# A nanobody against an Ecp2 effector domain protein, mutant by mutant

The target is an Ecp2 effector protein domain-containing protein from Sordariomycetes.

Target sequence: MKLSLSTAAGAIFLASQTSAFCFEPEPVKRICYNEAGATPQNISLKEITYVTGYLRFYGSQPGNPQFWSMPLPDADNCAEWQVTTKGSTWVMAKLIGDDAASVTFDDIANTIDGGANATPEKKAAALYGCDINGGQIGVKVNTTDPRYQQAQFKNGTYTNQGIIIKLVRNPGVRNTAVQDRTGCCWIG

Starting nanobody, numbered sequentially rather than by an antibody scheme: EVQLVESGGGLVQPGRSLTLSCAASGFTVEDNIMGWYRQAPGKQRELVAAIADDDINYADSVKGRFTISRDNAKNSIYLQMNSLRPEDTALYYCAALVIEITYTELYWGQGTQVTVSS

Predicted starting complex, target first:
Amino acid sequence: MKLSLSTAAGAIFLASQTSAFCFEPEPVKRICYNEAGATPQNISLKEITYVTGYLRFYGSQPGNPQFWSMPLPDADNCAEWQVTTKGSTWVMAKLIGDDAASVTFDDIANTIDGGANATPEKKAAALYGCDINGGQIGVKVNTTDPRYQQAQFKNGTYTNQGIIIKLVRNPGVRNTAVQDRTGCCWIG
Amino acid sequence: EVQLVESGGGLVQPGRSLTLSCAASGFTVEDNIMGWYRQAPGKQRELVAAIADDDINYADSVKGRFTISRDNAKNSIYLQMNSLRPEDTALYYCAALVIEITYTELYWGQGTQVTVSS
């Protein structure tokens, strides 16, 4: 049976015969947190560049996982999971939709900064272009990446769609302008 | 100007220890991602150990034998290599991923040779 979760962002639930579910459908388009109805995060451009460098480095190491994975029911569509952090800047992930999802760390990094060698135009179109305000966007998946041909994608255990990345302020670093007890930043 | 200067390499017998040092200038090791790589003749350069903030990673082949450390006051990183084996023979490089506002850049030292031989 379906359940409704009322938080800072409204939720619309599809009917389910068998599950209790907290579900916040959020768009995959970029939203910068300086837009009307959002809360600027006062984060750091240098910290954003650090976290994308770190994610690419982390994902390239032979002993580390190749993918950021959000399995059901653990991800549950309600919680935002911390991917990594640097100083005032948190990288958070949220699963949207009914399927477990998994993406490369490179795809997360490229989604945030436009690419390792991104032109200024590509950076401006990515989460980096939200400046110190932070923002959210659906992960831009490189569909030709051969890592997505692994068994977990081919057998349907994971899709590579449905992960939202958010850049938000670390709650342990004081920000007198912002507090949202149920999640971050856009209530759309 | 970014510079990385390695030292401490040499010829040692199997089972012995060495400490490599890397002195950095032009940036702060504390604020950036630092690592040790090695390249044996005819092989690709491979990561040995890396340190970013409190996160430390080791190649499986060196876990338990090698230790990376950072001294922020000396702006340096170190690699303590214990229980050395002939397969550890390589040119060892200090590397830095230097984080700026709009870009990152990877810098390499010139390398220090470690030879493990009877």

All structures and binding outcomes here come from a structure prediction model, and none has been measured.

## 1. Phenylalanine in place of Asp53

With phenylalanine in place of Asp53 in the binder's CDR2 loop, predicted binding is far weaker than for the starting sequence. The aspartate forms a salt bridge with target Lys86, whereas the mutant has no reliable bound pose. Either the lost charge or the added bulk could be responsible. The start remains the parent sequence, the best design so far and the basis for the next mutant.

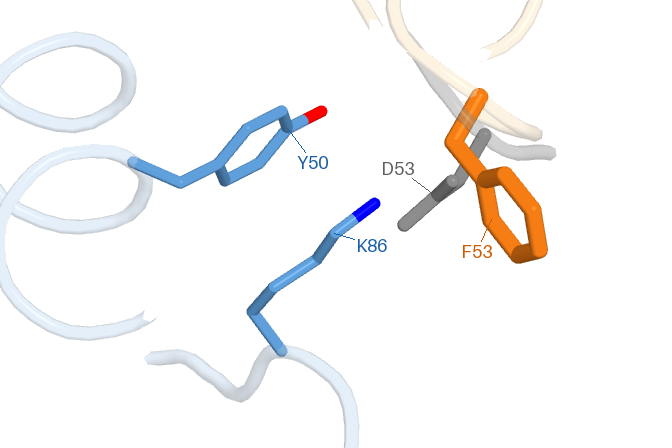
Phenylalanine (orange) in place of Asp53 (gray), with target Tyr50 and Lys86 (blue). The close-ups each come from a single predicted structure, whose polar contacts are dashed; some don't hold up in repeat predictions, and the text doesn't count them.

## 2. Tyrosine in place of Asn57

With tyrosine in place of Asn57 in CDR2, predicted affinity goes up. The asparagine hydrogen-bonds to target Asn64, while the tyrosine rests against Gln61, another loop residue of the target. The ring's packing may be worth more than a hydrogen bond that water can also supply. Tyr57 joins the parent sequence.

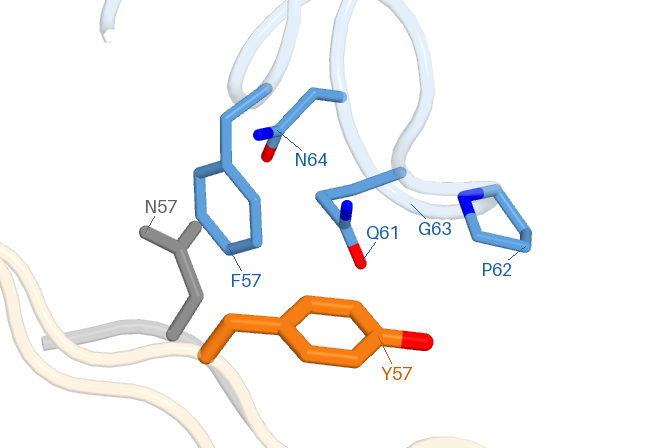
Tyrosine in place of Asn57, with target Phe57, Gln61 and Asn64.

## 3. Valine in place of Leu97, leucine in place of Tyr103

For valine in place of Leu97 and leucine in place of Tyr103, both in CDR3, the predicted outcome is a large loss of affinity. In the parent sequence, these residues only graze target Gly53 and Thr49, respectively, yet the mutant cannot be placed with confidence. Such light contacts do not explain the loss, and neither mutation can be singled out.

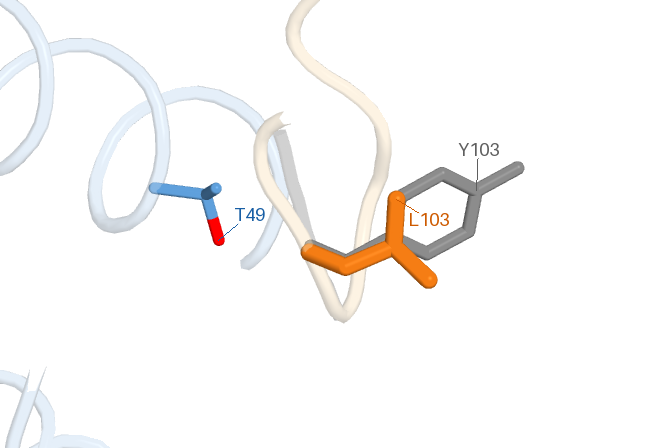
Leucine in place of Tyr103, with target Thr49.

## 4. Phenylalanine in place of Ile33, valine in place of Asp55

Phenylalanine in place of Ile33 (CDR1) and valine in place of Asp55 (CDR2) are expected to make a much poorer binder. Ile33 lies against target Tyr50 and Tyr54, and Asp55 hydrogen-bonds to that same Tyr54. No dependable pose emerges for the mutant. A ring could crowd the target helix, and valine's side chain cannot hydrogen-bond, so either change may be at fault.

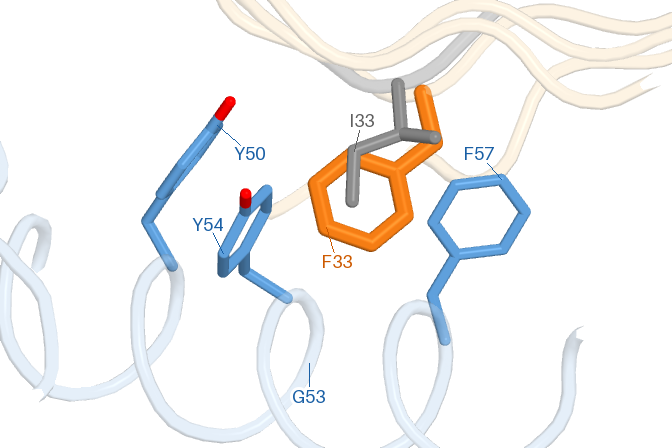
Phenylalanine in place of Ile33, with target Tyr50, Gly53, Tyr54 and Phe57.

## 5. Valine in place of Ala50

Think of valine in place of Ala50, in CDR2, as a downgrade to predicted binding. Both side chains sit against target Phe57, so the extra carbons gain no new partner. Alanine probably already fills the space beside that ring, leaving little room for a branched residue.

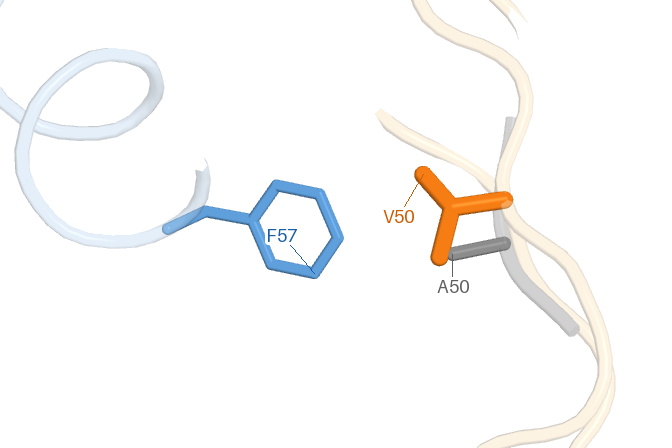
Valine in place of Ala50, with target Phe57.

## 6. Leucine in place of Ile99

With leucine in place of Ile99 in CDR3, modelled binding is weaker than for the parent sequence. Packing shifts along the target helix from Thr49 and Tyr50 to Tyr50 and Gly53. Binder Ile33 gains contact with target Phe57, but binder Ile101 loses its backbone hydrogen bonds to target Thr49 and Tyr128. Moving a side chain's branch point seems enough to unsettle the neighboring backbone.

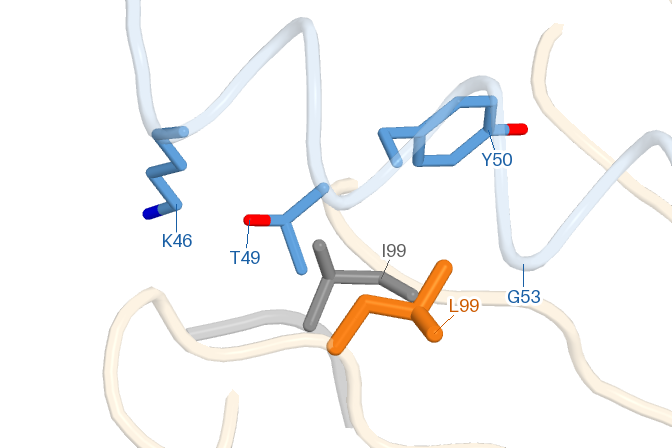
Leucine in place of Ile99, with target Lys46, Thr49, Tyr50 and Gly53.

## 7. Aspartate in place of Thr102

With aspartate in place of Thr102 in CDR3, computed affinity rises. Both residues make a backbone hydrogen bond to target Lys123, so the contacts alone do not explain the gain. A negative charge near that lysine plausibly adds attraction. Asp102 is carried forward.

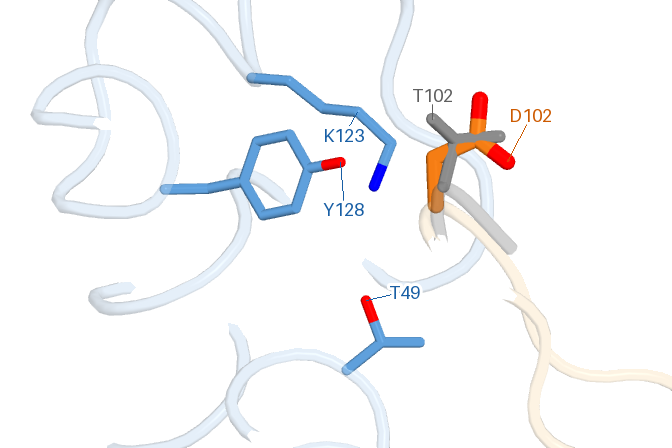
Aspartate in place of Thr102, with target Thr49, Lys123 and Tyr128.

## 8. Methionine in place of Tyr57, tyrosine in place of Glu100

For methionine in place of Tyr57 and tyrosine in place of Glu100, the prediction is a gain of affinity. Binder position 57 switches from target Gln61 to target Phe57, which binder Ile33 now also reaches. Position 100, in CDR3, only brushes target Lys46 and Thr49 before and after. Flexible, nonpolar methionine may help enclose the phenylalanine ring, although neither mutation is tested alone. Both enter the parent sequence.

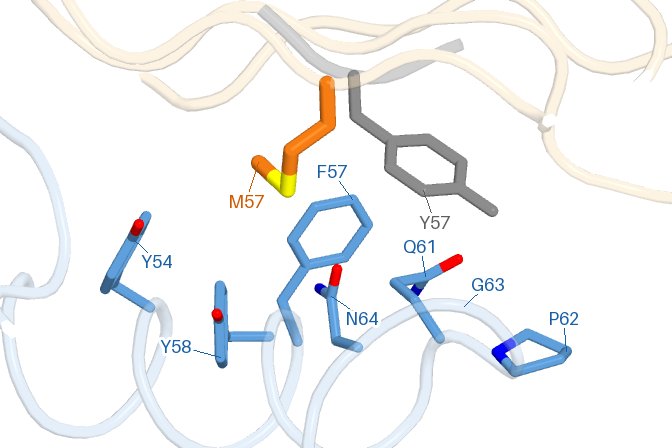
Methionine in place of Tyr57, with target Tyr54, Phe57, Tyr58 and Gln61.

## 9. Glycine in place of Asp53

Glycine in place of Asp53 gives a binder expected to be on par with the parent sequence. The salt bridge and packing with target Lys86 disappear, leaving only a faint contact with target Tyr50. The bridge therefore looks dispensable, which suggests that bulk is the problem in mutant 1. The parent sequence keeps Asp53.

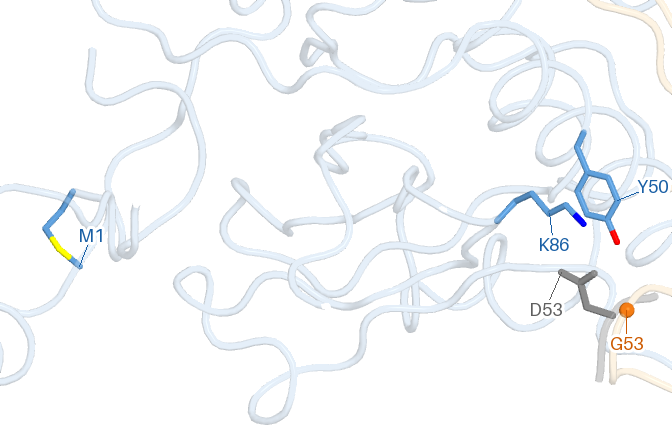
Glycine in place of Asp53, with target Met1, Tyr50 and Lys86.

## 10. Aspartate in place of Ile99

Think of aspartate in place of Ile99 as a severe downgrade to predicted binding. The isoleucine covers target Thr49 and Tyr50, whereas the mutant finds no convincing pose. Aspartate offers little nonpolar surface, and stripping water from its charge is probably costly here.

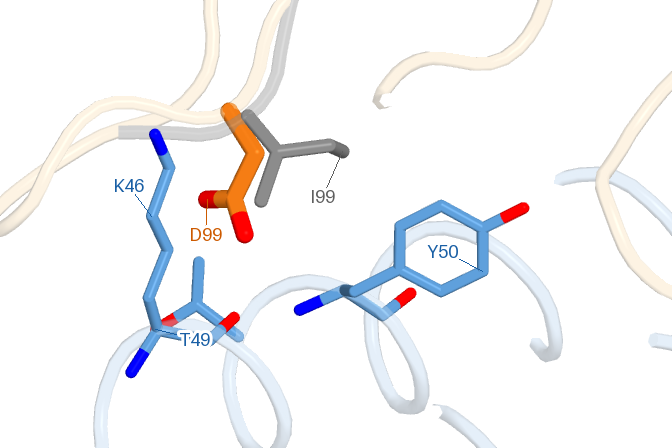
Aspartate in place of Ile99, laid onto the parent sequence's pose, with target Lys46, Thr49 and Tyr50.

## 11. Glutamate in place of Ile99

With glutamate in place of Ile99, computed binding is far weaker than for the parent sequence. Packing against target Thr49 and Tyr50 again gives way to an uncertain pose, despite the longer side chain. Taken with leucine and aspartate, this suggests that the site needs both nonpolar character and a particular shape.

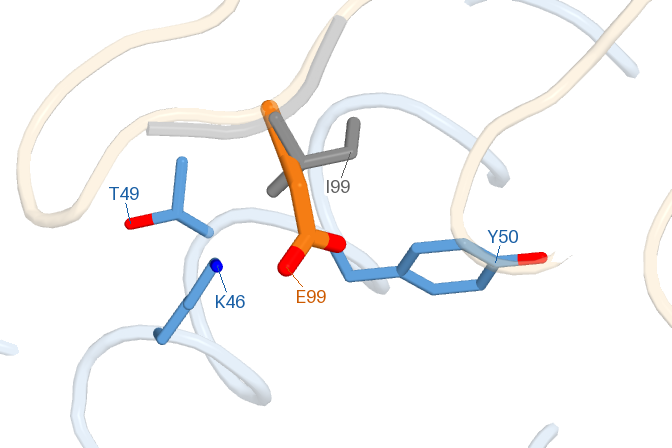
Glutamate in place of Ile99, with target Lys46, Thr49 and Tyr50.

## 12. Phenylalanine in place of Asn32

With phenylalanine in place of Asn32 in CDR1, predicted affinity falls sharply. The asparagine has no consistent partner on the target, while the ring leans against target Lys46. The added contact does not explain the loss; perhaps the bulky side chain disturbs how the binder's loops fit together.

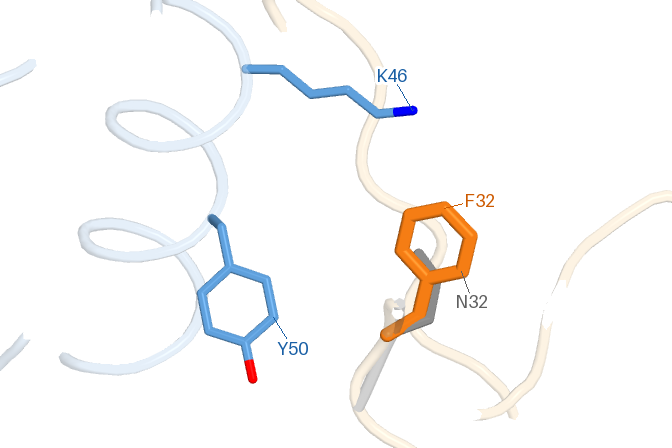
Phenylalanine in place of Asn32, with target Lys46 and Tyr50.

## 13. Tyrosine in place of Asp53, threonine in place of Asp102

For tyrosine in place of Asp53 and threonine in place of Asp102, the predicted outcome is a loss of affinity. Tyrosine trades the salt bridge for glancing contacts with target Tyr50 and Lys86. Threonine keeps the backbone hydrogen bond to target Lys123 but undoes the favorable change of mutant 7, so both mutations may contribute.

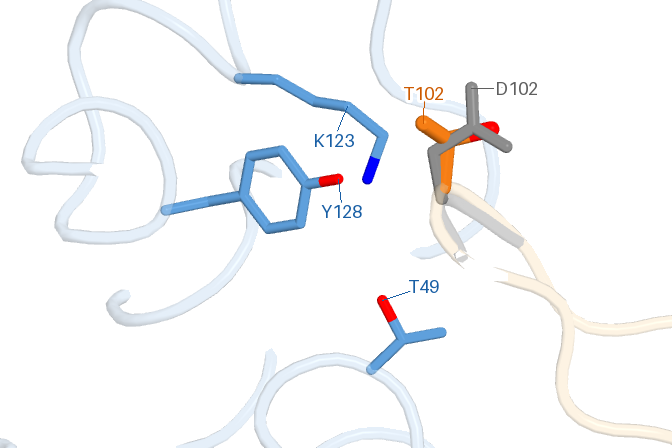
Threonine in place of Asp102, with target Thr49, Lys123 and Tyr128.

## 14. Tyrosine in place of Asp53, arginine in place of Ile101

Tyrosine in place of Asp53 and arginine in place of Ile101 are expected to make a poorer binder. Tyrosine again loses the salt bridge and skims target Tyr50 and Lys86. In CDR3, arginine preserves the packing against target Leu45 and the backbone hydrogen bonds to target Thr49 and Tyr128. Its charge may be unwelcome near target Lys46, but its effect cannot be separated from the tyrosine's.

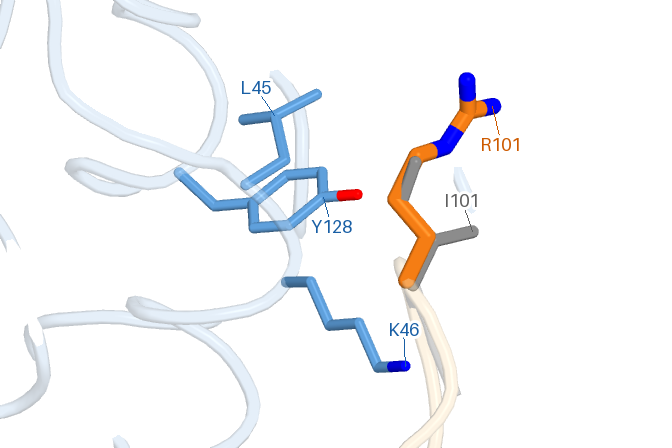
Arginine in place of Ile101, with target Leu45, Lys46 and Tyr128.

## 15. Asparagine in place of Asp31

Think of asparagine in place of Asp31, in CDR1, as neutral for predicted binding. Either residue makes only slight contact with target Tyr50 and Lys86, so this peripheral charge seems to matter little. Asp31 stays.

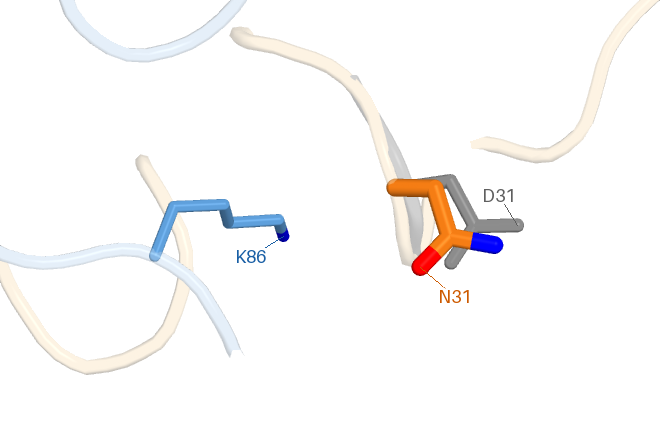
Asparagine in place of Asp31, with target Lys86.

## 16. Glutamate in place of Asp54

With glutamate in place of Asp54 in CDR2, modelled binding is about the same as for the parent sequence. Neither residue makes lasting contact with the target and the charge is conserved, which probably explains the tolerance. Asp54 stays.

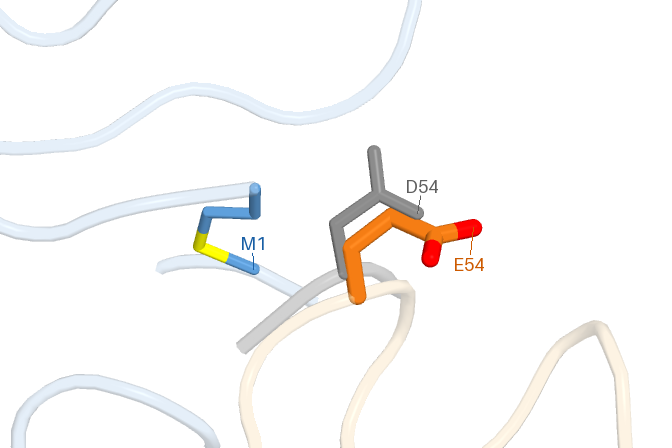
Glutamate in place of Asp54, with target Met1.

## 17. Histidine in place of Tyr100

With histidine in place of Tyr100, predicted affinity holds steady. Both rings only just reach target Lys46 and Thr49. This tolerance hints, without proving it, that methionine matters more in mutant 8. Tyr100 is retained.

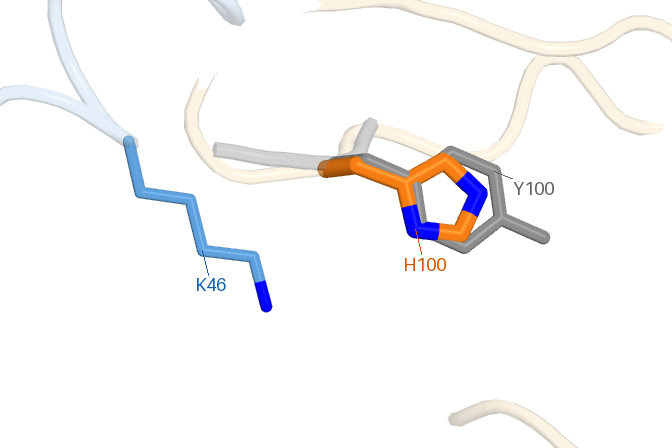
Histidine in place of Tyr100, with target Lys46.

## The best design

Mutant 8 is the best overall, with far stronger predicted binding than the start and a confidently modelled interface. It carries methionine in place of Asn57, tyrosine in place of Glu100 and aspartate in place of Thr102.

Final sequence: EVQLVESGGGLVQPGRSLTLSCAASGFTVEDNIMGWYRQAPGKQRELVAAIADDDIMYADSVKGRFTISRDNAKNSIYLQMNSLRPEDTALYYCAALVIYIDYTELYWGQGTQVTVSS

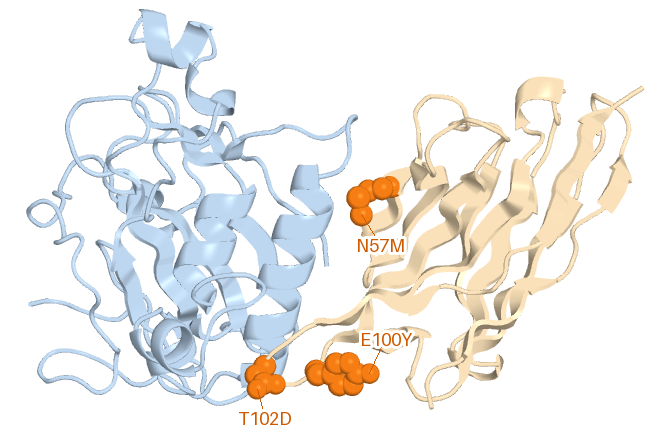
The final complex, with the target pale blue, the binder pale orange and side chains that differ from the start as orange spheres.

## What this target wants from a binder

The predictions favor closely fitted nonpolar side chains along the target helix from Leu45 to Phe57. Binder Ile33, framework Leu47, Ala50 and Met57 surround target Phe57, with alanine preferred to valine at position 50. Binder Ala52 and Asp55 meet target Tyr54, the aspartate adding a hydrogen bond, and binder Leu97 covers target Gly53.

Binder position 99 favors isoleucine over every alternative tried. Nearby, binder Ile101 rests on target Leu45 and makes backbone hydrogen bonds to target Thr49 and Tyr128, while aspartate is preferred at position 102, beside target Lys123. Position 53 appears to need a compact residue more than a salt bridge, and positions 31, 54 and 100 accept conservative changes.

The predictions argue against acidic residues at binder position 99 and aromatic bulk at 32 or 53. They also disfavor the paired mutations tried at 33 and 55 and at 97 and 103, although the cost of each alone is unknown.